# Nanobody substitutions against an Alteromonadales ferredoxin

Target, ferredoxin from Alteromonadales: MPVVKLNRSGLQVSLANNCTLSELDNAEQSELMFGCRAAACGSCAIKVVDGLENLSPKKSSENHLLDMLCMNDDTHRLACQCKLFGDITIEALE

Starting nanobody, numbered sequentially along the chain: QVQLQESGGGLVQPGGSLRLSCAASGSTFGISLNGWYRQDPGKGRELVALIFSDGRTHYAGSVKGRFTISRDNAKNTVYLEMSSLKPEDTAVYYCNALVPDPYYTPHQFWGQGTQVTVSS

The predicted pose of the binder on its target:
Amino acid sequence: MPVVKLNRSGLQVSLANNCTLSELDNAEQSELMFGCRAAACGSCAIKVVDGLENLSPKKSSENHLLDMLCMNDDTHRLACQCKLFGDITIEALE
Amino acid sequence: QVQLQESGGGLVQPGGSLRLSCAASGSTFGISLNGWYRQDPGKGRELVALIFSDGRTHYAGSVKGRFTISRDNAKNTVYLEMSSLKPEDTAVYYCNALVPDPYYTPHQFWGQGTQVTVSS
């Protein structure tokens, strides 16, 4: 099972392969926040520290919101739009 | 529809401080995100700071530790407290509001901009 490491706390959460990172909202973690879950509000924005290749590619709505936020580099994602296929390390925006 | 009005820009010496204000009016209930952006002539607009509806904040690396974004919900006003200002901070500063839409891309609303000039 893919493991998500939250970089600041070191907390590790095991999630199912091909699940959405929004499942972290169901885990005992306080670092990530989820709102609309539809690439519309930006609340779930994250920085990917390691394992970017283990996330599904960005689709048009995610790219558009990230462009609006000037976060269109490769290291920023909207967690609610990410499918998980392997281990990653992430952190909330700070 | 959201209208935004900035104030508080001006000329300041290096090391100085300014407070920018962004008053929002209209249909403010749907705002998910407020931000400050800045733009040099002939260049693209860059993010300075964000404040989310839940109060979390985010800063560009170049301003982190020097700038503070805050929001007064009772006044529908967003602030940018700027300290330790450098000549590199010289720009037109724009406030921004993001309103999600269930069917389309999120709507952005912009103020008219306020000039900040840091000059020795």
């Amino acid at each position: 099972m893919p493991v998500v490491k939250l970089n600041r706390s070191g907390l590790q959460v095991s999630l199912a392969n091909n699940c959405t990172l929004s499942e972290l909202d169901n885990a005992e973690q306080s670092e990530l926040m989820f709102g609309c879950r539809a690439a519309a509000c930006g609340s779930c924005a994250i920085k990917v520290v390691d394992g970017l290749e283990n996330l599904s590619p960005k689709k048009s709505s995610e790219n558009h919101l990230l462009d609006m936020l000037c976060m269109n580099d490769d290291t920023h994602r909207l967690a609610c739009q990410c499918k998980l296929f392997g281990d990653i390390t992430i952190e909330a925006l700070e | 529809q959201v209208q935004l009005q900035e104030s508080g820009g001006g000329l300041v010496q290096p090391g100085g401080s300014l407070r920018l204000s962004c008053a929002a009016s209209g249909s403010t209930f749907g705002i998910s995100l407020n931000g400050w952006y800045r733009q040099d002539p002939g260049k693209g607009r860059e993010l300075v700071a964000l404040i989310f509806s839940d109060g979390r904040t985010h800063y560009a690396g170049s301003v982190k530790g020097r700038f503070t974004i805050s929001r007064d919900n009772a006044k529908n006003t967003v602030y940018l407290e700027m300290s330790s200002l450098k000549p590199e901070d010289t720009a037109v500063y724009y406030c921004n509001a993001l309103v999600p839409d269930p069917y389309y891309t999120p709507h952005q609303f912009w103020g008219q901009g306020t000039q900040v000039t840091v000059s020795s």

All structures here were computed, and the effect of each substitution was inferred from those predictions rather than measured.

## The CDR loops and their target partners

Round 1 introduced R56Y and T105Y, and predicted affinity fell far below that of the starting design. The binder's R56 had lain against target M33 and hydrogen-bonded to the backbone of target S43, while its T105 had touched target H64. The variant could not be placed reliably, so neither tyrosine could be singled out.

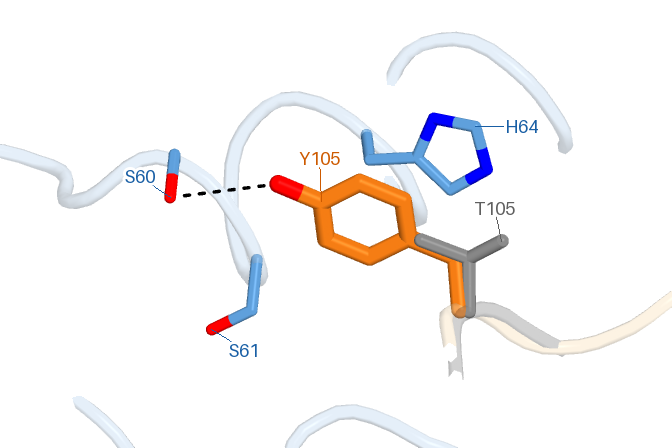
T105Y near target S60, S61 and H64, with the old side chain gray, the new one orange and target residues blue. In every panel, a dashed line is a polar contact in that particular model; the discussion ignores those that don't recur across predictions.

With D54H and Y104G in round 2, the binder was expected to hold the target far more avidly. In CDR2, D54 had only grazed target M33, whereas the histidine ring settled against both M33 and S43. In CDR3, Y104 had lacked a stable partner, and glycine brushed target A38 and A40. The binder's S32 and R56 also gained hydrogen bonds to the backbones of target C41 and E31, respectively, although some packing elsewhere was lost. Better packing and a freer loop could both have helped, and both substitutions were carried forward.

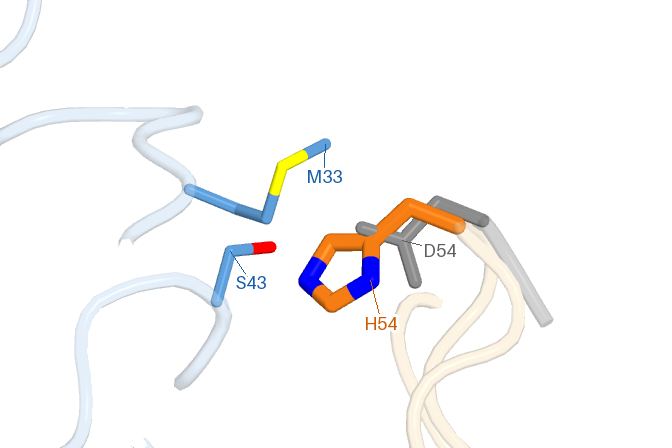
D54H beside target M33 and S43.

In round 3, the modelled interface with L33R and F52Y was far worse than that of the best design so far. The binder's L33 had rested on target L69, and its F52 on target G42, S43 and L93. No trustworthy complex emerged; a charge or a hydroxyl may have been hard to bury on this largely nonpolar surface.

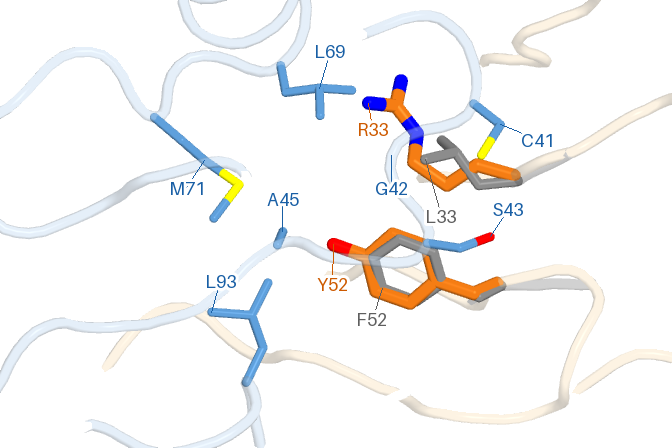
F52Y and L33R laid onto the earlier design's pose, near target G42, S43, L69 and L93.

Round 4 paired L33V with T57I for a predicted gain in affinity. The shorter valine still reached target L69. The binder's T57 had only skimmed target L93 and E94, but I57 formed a backbone-to-backbone hydrogen bond with E94, suggesting better positioning of the main chain. The binder's L50 also picked up target L69 and M71, and its R56 bonded to the backbone of target L93. With the credit undivided, this pair joined D54H and Y104G in the best design so far.

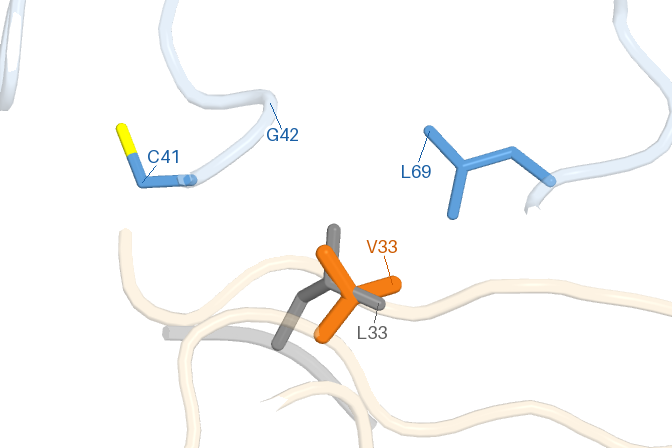
L33V with target C41, G42 and L69.

Round 5 combined L50K with the reversion I57T, and computed affinity diminished sharply. Lysine kept leucine's contact with target L69 but lost M71, while threonine gave up the backbone bond to target E94. A charge beside hydrophobic side chains was a plausible cost, on top of the missing bond.

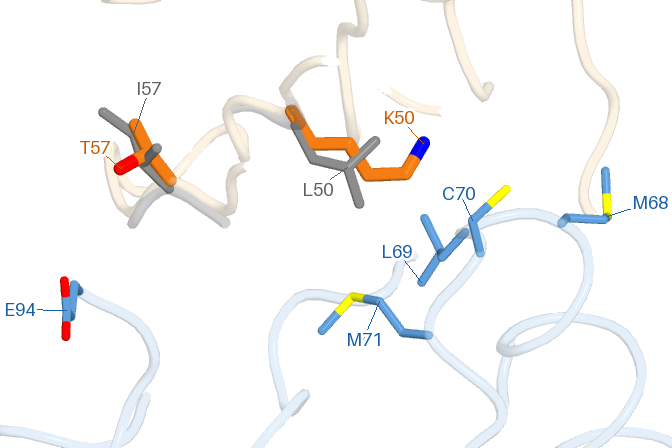
L50K and I57T with target L69, M71 and E94.

With Y59T and P106Y in round 6, the binder was predicted to bind much less avidly. Its position 59 lost only a faint contact with target E94. Y106 kept proline's contacts with target L65 and M68 and bonded to the backbone of target H64, but left A40. The binder's L98 also came away from target L65 and L69, so the bulky ring may have displaced useful packing.

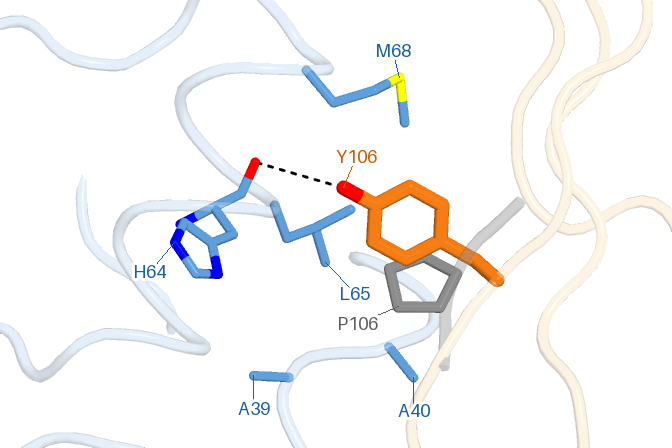
P106Y among target A40, H64, L65 and M68.

## Around target C41 and S43

For S32D and P100M in round 7, the modelled interface was far poorer. Aspartate still touched target C41 but lacked serine's hydrogen bond to its backbone. Methionine kept target A40 and lost C41, both of which proline had covered. This stretch of the target seemed to suit compact partners.

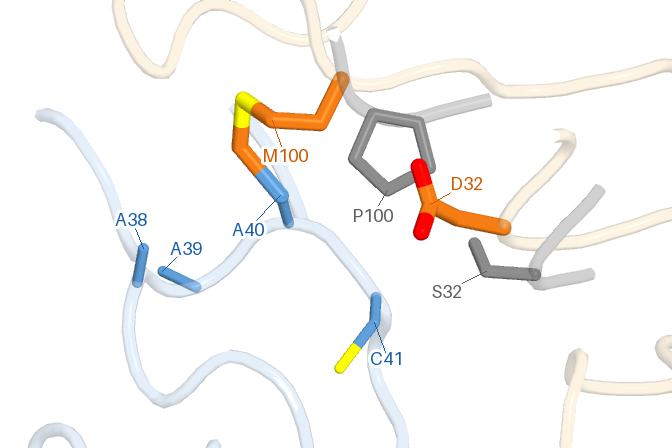
P100M and S32D near target A40 and C41.

Round 8, with V33A and R56L, gave a large predicted loss of affinity. Alanine no longer reached target L69. Despite lying near the like charge of target R8, the binder's R56 had bonded to the backbones of target E31 and L93 and stretched along A92, L93 and E94. Leucine, shorter and without side-chain hydrogen-bond donors, merely brushed target S43 and L93.

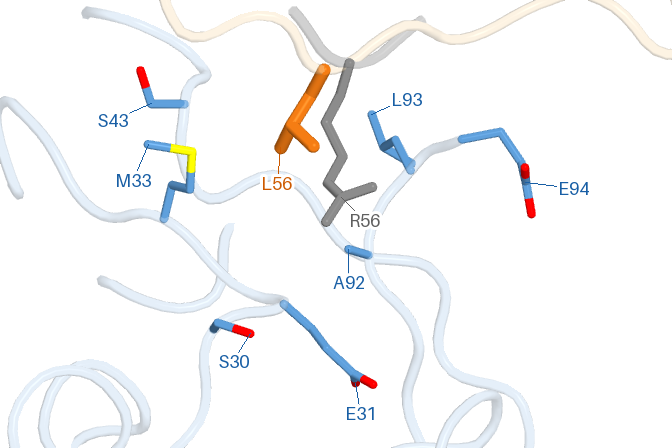
R56L with target E31, S43, A92, L93 and E94.

Round 9 brought V33L and H54G, and predicted affinity dropped steeply. Leucine touched target L69 as valine had, but the binder's L50 lost target L69 and M71. Glycine gave up histidine's contacts with target M33 and S43, including a hydrogen bond to the S43 backbone.

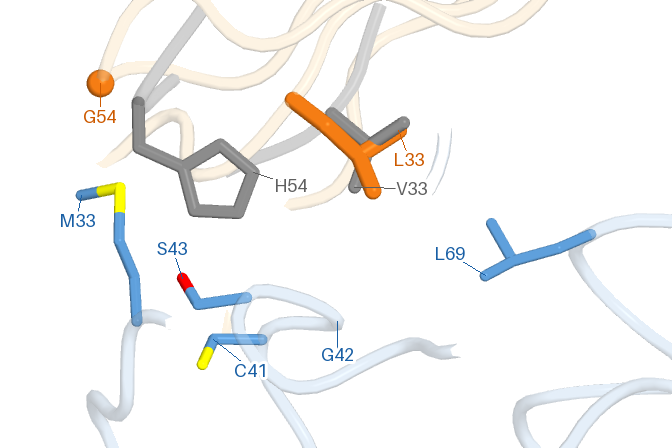
V33L and H54G with target M33, S43 and L69.

With H54G and G104E in round 10, the binder was expected to bind less avidly. Position 54 again lost target M33 and S43, and glutamate found no lasting partner where glycine had brushed target A38 and A40. The two losses sharing H54G suggested that the histidine mattered, although it was never changed alone.

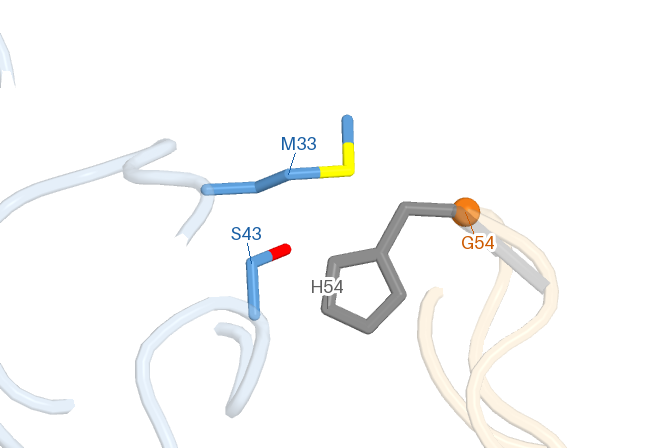
H54G beside target M33 and S43.

In round 11, F52N and P106S made the modelled interface far worse. The binder's F52 had covered target G42 and L93, and its P106 had met target A40, L65 and M68. The variant had no dependable placement, perhaps because smaller, polar residues could not replace that hydrophobic contact.

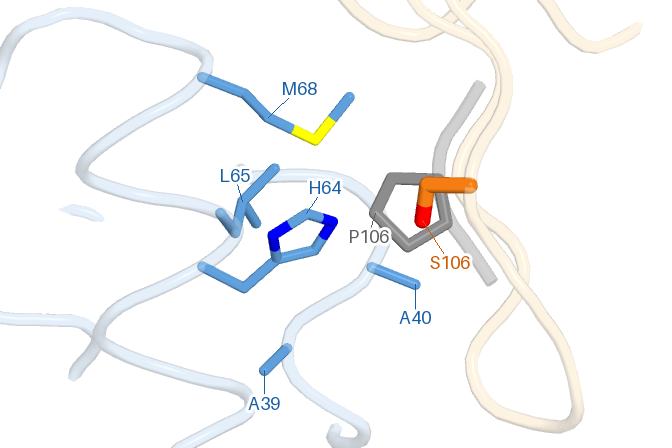
P106S laid onto the earlier design's pose, near target A40, L65 and M68.

## The target's H64–L69 helix and its surroundings

Round 12 paired S32G with L98I for a large predicted loss of affinity. Glycine lost serine's hydrogen bond and hardly met target C41. Isoleucine kept leucine's contacts with target L65 and L69 and added M68, yet across the interface the binder's I57 lost its backbone bond to target E94.

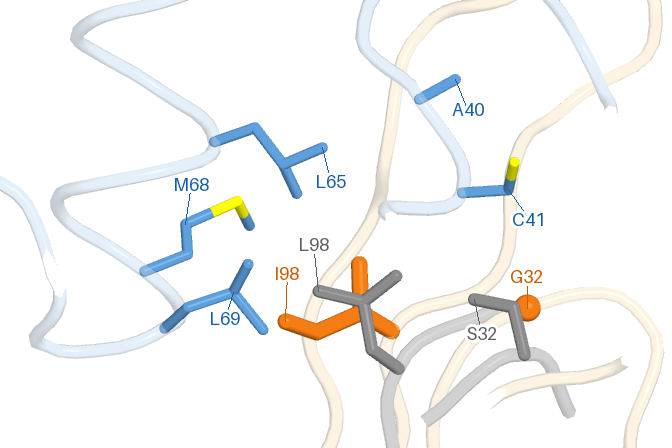
L98I and S32G with target C41, L65, M68 and L69.

Round 13 made H58V and Y59I, and computed affinity declined. Valine added target L93 and E94 to histidine's contact with M71, while position 59 stayed marginal. However, the binder's L50 lost target L69 and M71, and its R56 lost the bond to target L93. The local gains apparently did not make up for this.

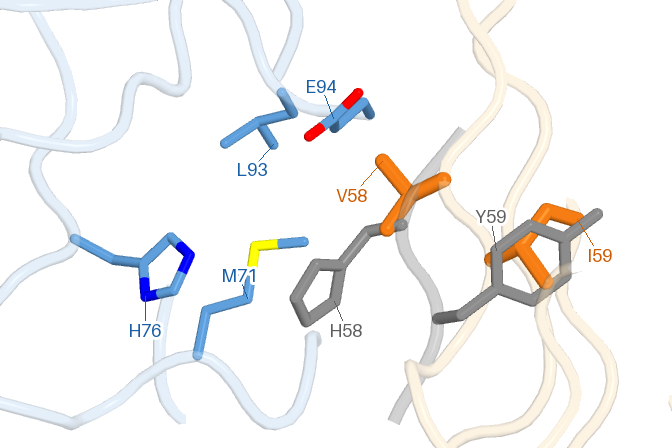
H58V and Y59I near target M71, L93 and E94.

With L50Q and L98M in round 14, the binder was predicted to hold on far less well. Glutamine traded leucine's packing against target L69 and M71 for a hydrogen bond to the L69 backbone. Methionine added target M68, as isoleucine had, and the binder's I57 again lost its bond to target E94. Extra contact on the helix may have come at the cost of the fit elsewhere.

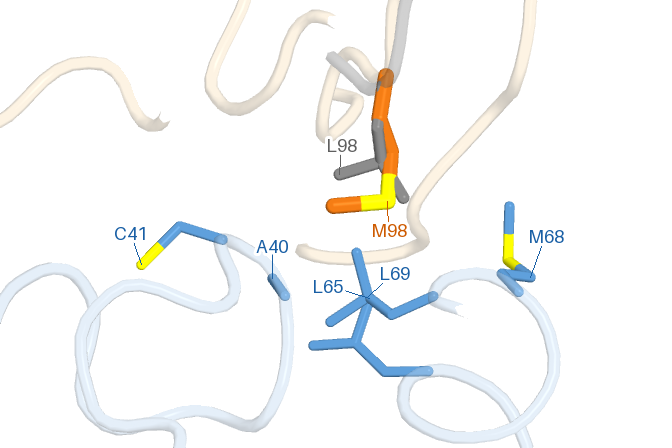
L98M with target L65, M68 and L69.

For S32H and V33L in round 15, the modelled interface was much worse. Histidine touched target C41 without serine's hydrogen bond, and leucine kept target L69. As in round 9, the binder's L50 lost target L69 and M71, hinting that the larger residue at 33 crowded it out.

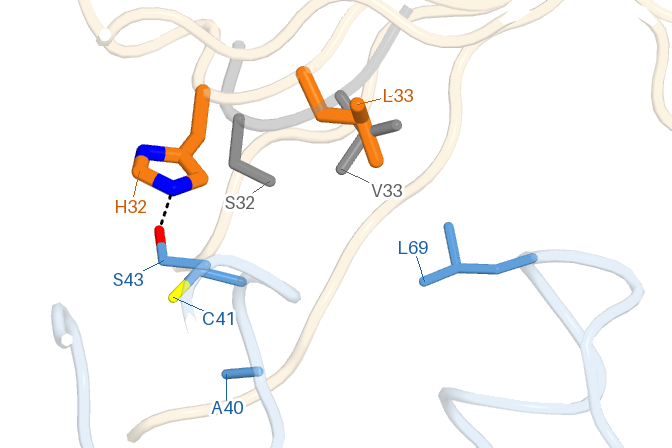
S32H and V33L with target C41 and L69.

Round 16 combined L98I with G104T, giving a large predicted loss of affinity. Threonine lost glycine's slight contact with target A38 and A40. Isoleucine again added target M68 while the binder's L50 lost target M71 and its I57 lost the bond to target E94. This repeated round 12 with a different partner substitution, suggesting that L98I shifted the binder.

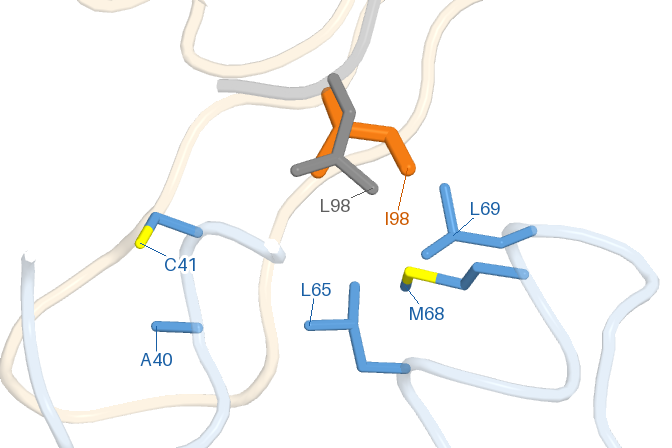
L98I among target L65, M68 and L69.

## CDR3 between target A40 and the helix

Round 17 introduced L98W and P106Y, and predicted affinity fell a long way. The binder's L98 and P106 had shared target L65, with the leucine also covering L69 and the proline A40 and M68. No credible complex was obtained, possibly because two large aromatics could not fit there.

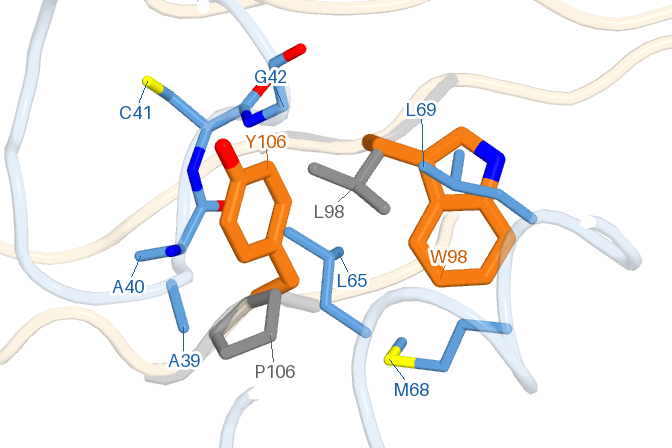
P106Y and L98W laid onto the earlier design's pose, near target A40, L65, M68 and L69.

With S32M and P100D in round 18, the binder was expected to bind far less avidly. Methionine touched target A40 and C41 but could not supply serine's hydrogen bond. Aspartate held neither of those residues, which proline had covered, and a carboxylate was probably ill suited to their nonpolar surface.

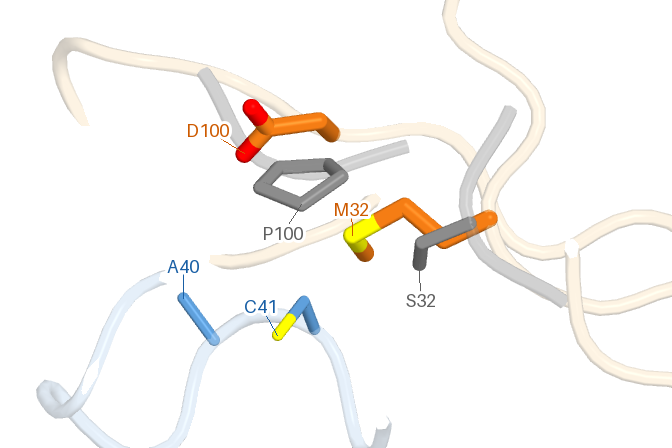
S32M and P100D beside target A40 and C41.

In round 19, L98D and P100H gave a far worse modelled interface. The binder's L98 had met target L65 and L69, and its P100 target A40 and C41. The variant's position was too uncertain to read contacts from, though burying a charge against two leucines would likely have been costly.

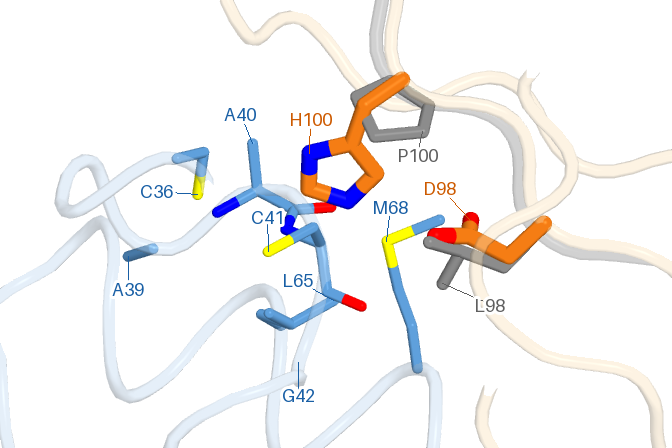
L98D and P100H laid onto the earlier design's pose, near target A40, C41, L65 and M68.

## What this ferredoxin wants from a binder

The best design overall came from round 4, carrying L33V, D54H, T57I and Y104G. Its interface was modelled with confidence, and its predicted binding was far better than that of the starting design.

Final sequence: QVQLQESGGGLVQPGGSLRLSCAASGSTFGISVNGWYRQDPGKGRELVALIFSHGRIHYAGSVKGRFTISRDNAKNTVYLEMSSLKPEDTAVYYCNALVPDPYGTPHQFWGQGTQVTVSS

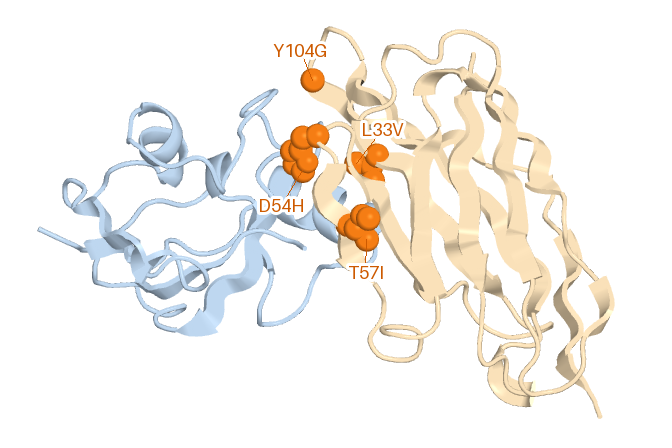
The final complex, with the target pale blue, the binder pale orange and the side chains that differ from the start as orange spheres.

Because substitutions always came in pairs, preferences at single positions remain inferences. Over target L65, M68, L69 and M71, the predictions favored modest hydrophobic side chains: the binder's V33, L50, L98 and P106. The binder's Y37, L47, H58 and Q108 completed the cover of target M68–M71. Around target A40 and C41, compact residues were preferred, with the binder's S32 supplying a hydrogen bond, P100 a nonpolar surface and G104 no side chain at all.

In CDR2, the predictions favored F52 against target G42 and L93, H54 against target M33 and S43, and the long, hydrogen-bonding R56 reaching the backbones of target E31 and L93. Target E94 was held by the backbone of the binder's I57 and a salt bridge from its K64.

The predictions argued against charged or polar replacements in the hydrophobic patch, large aromatics at binder positions 98 and 106, and giving up the hydrogen bonds made by the binder's S32, H54, R56 and I57, even for extra contacts nearby.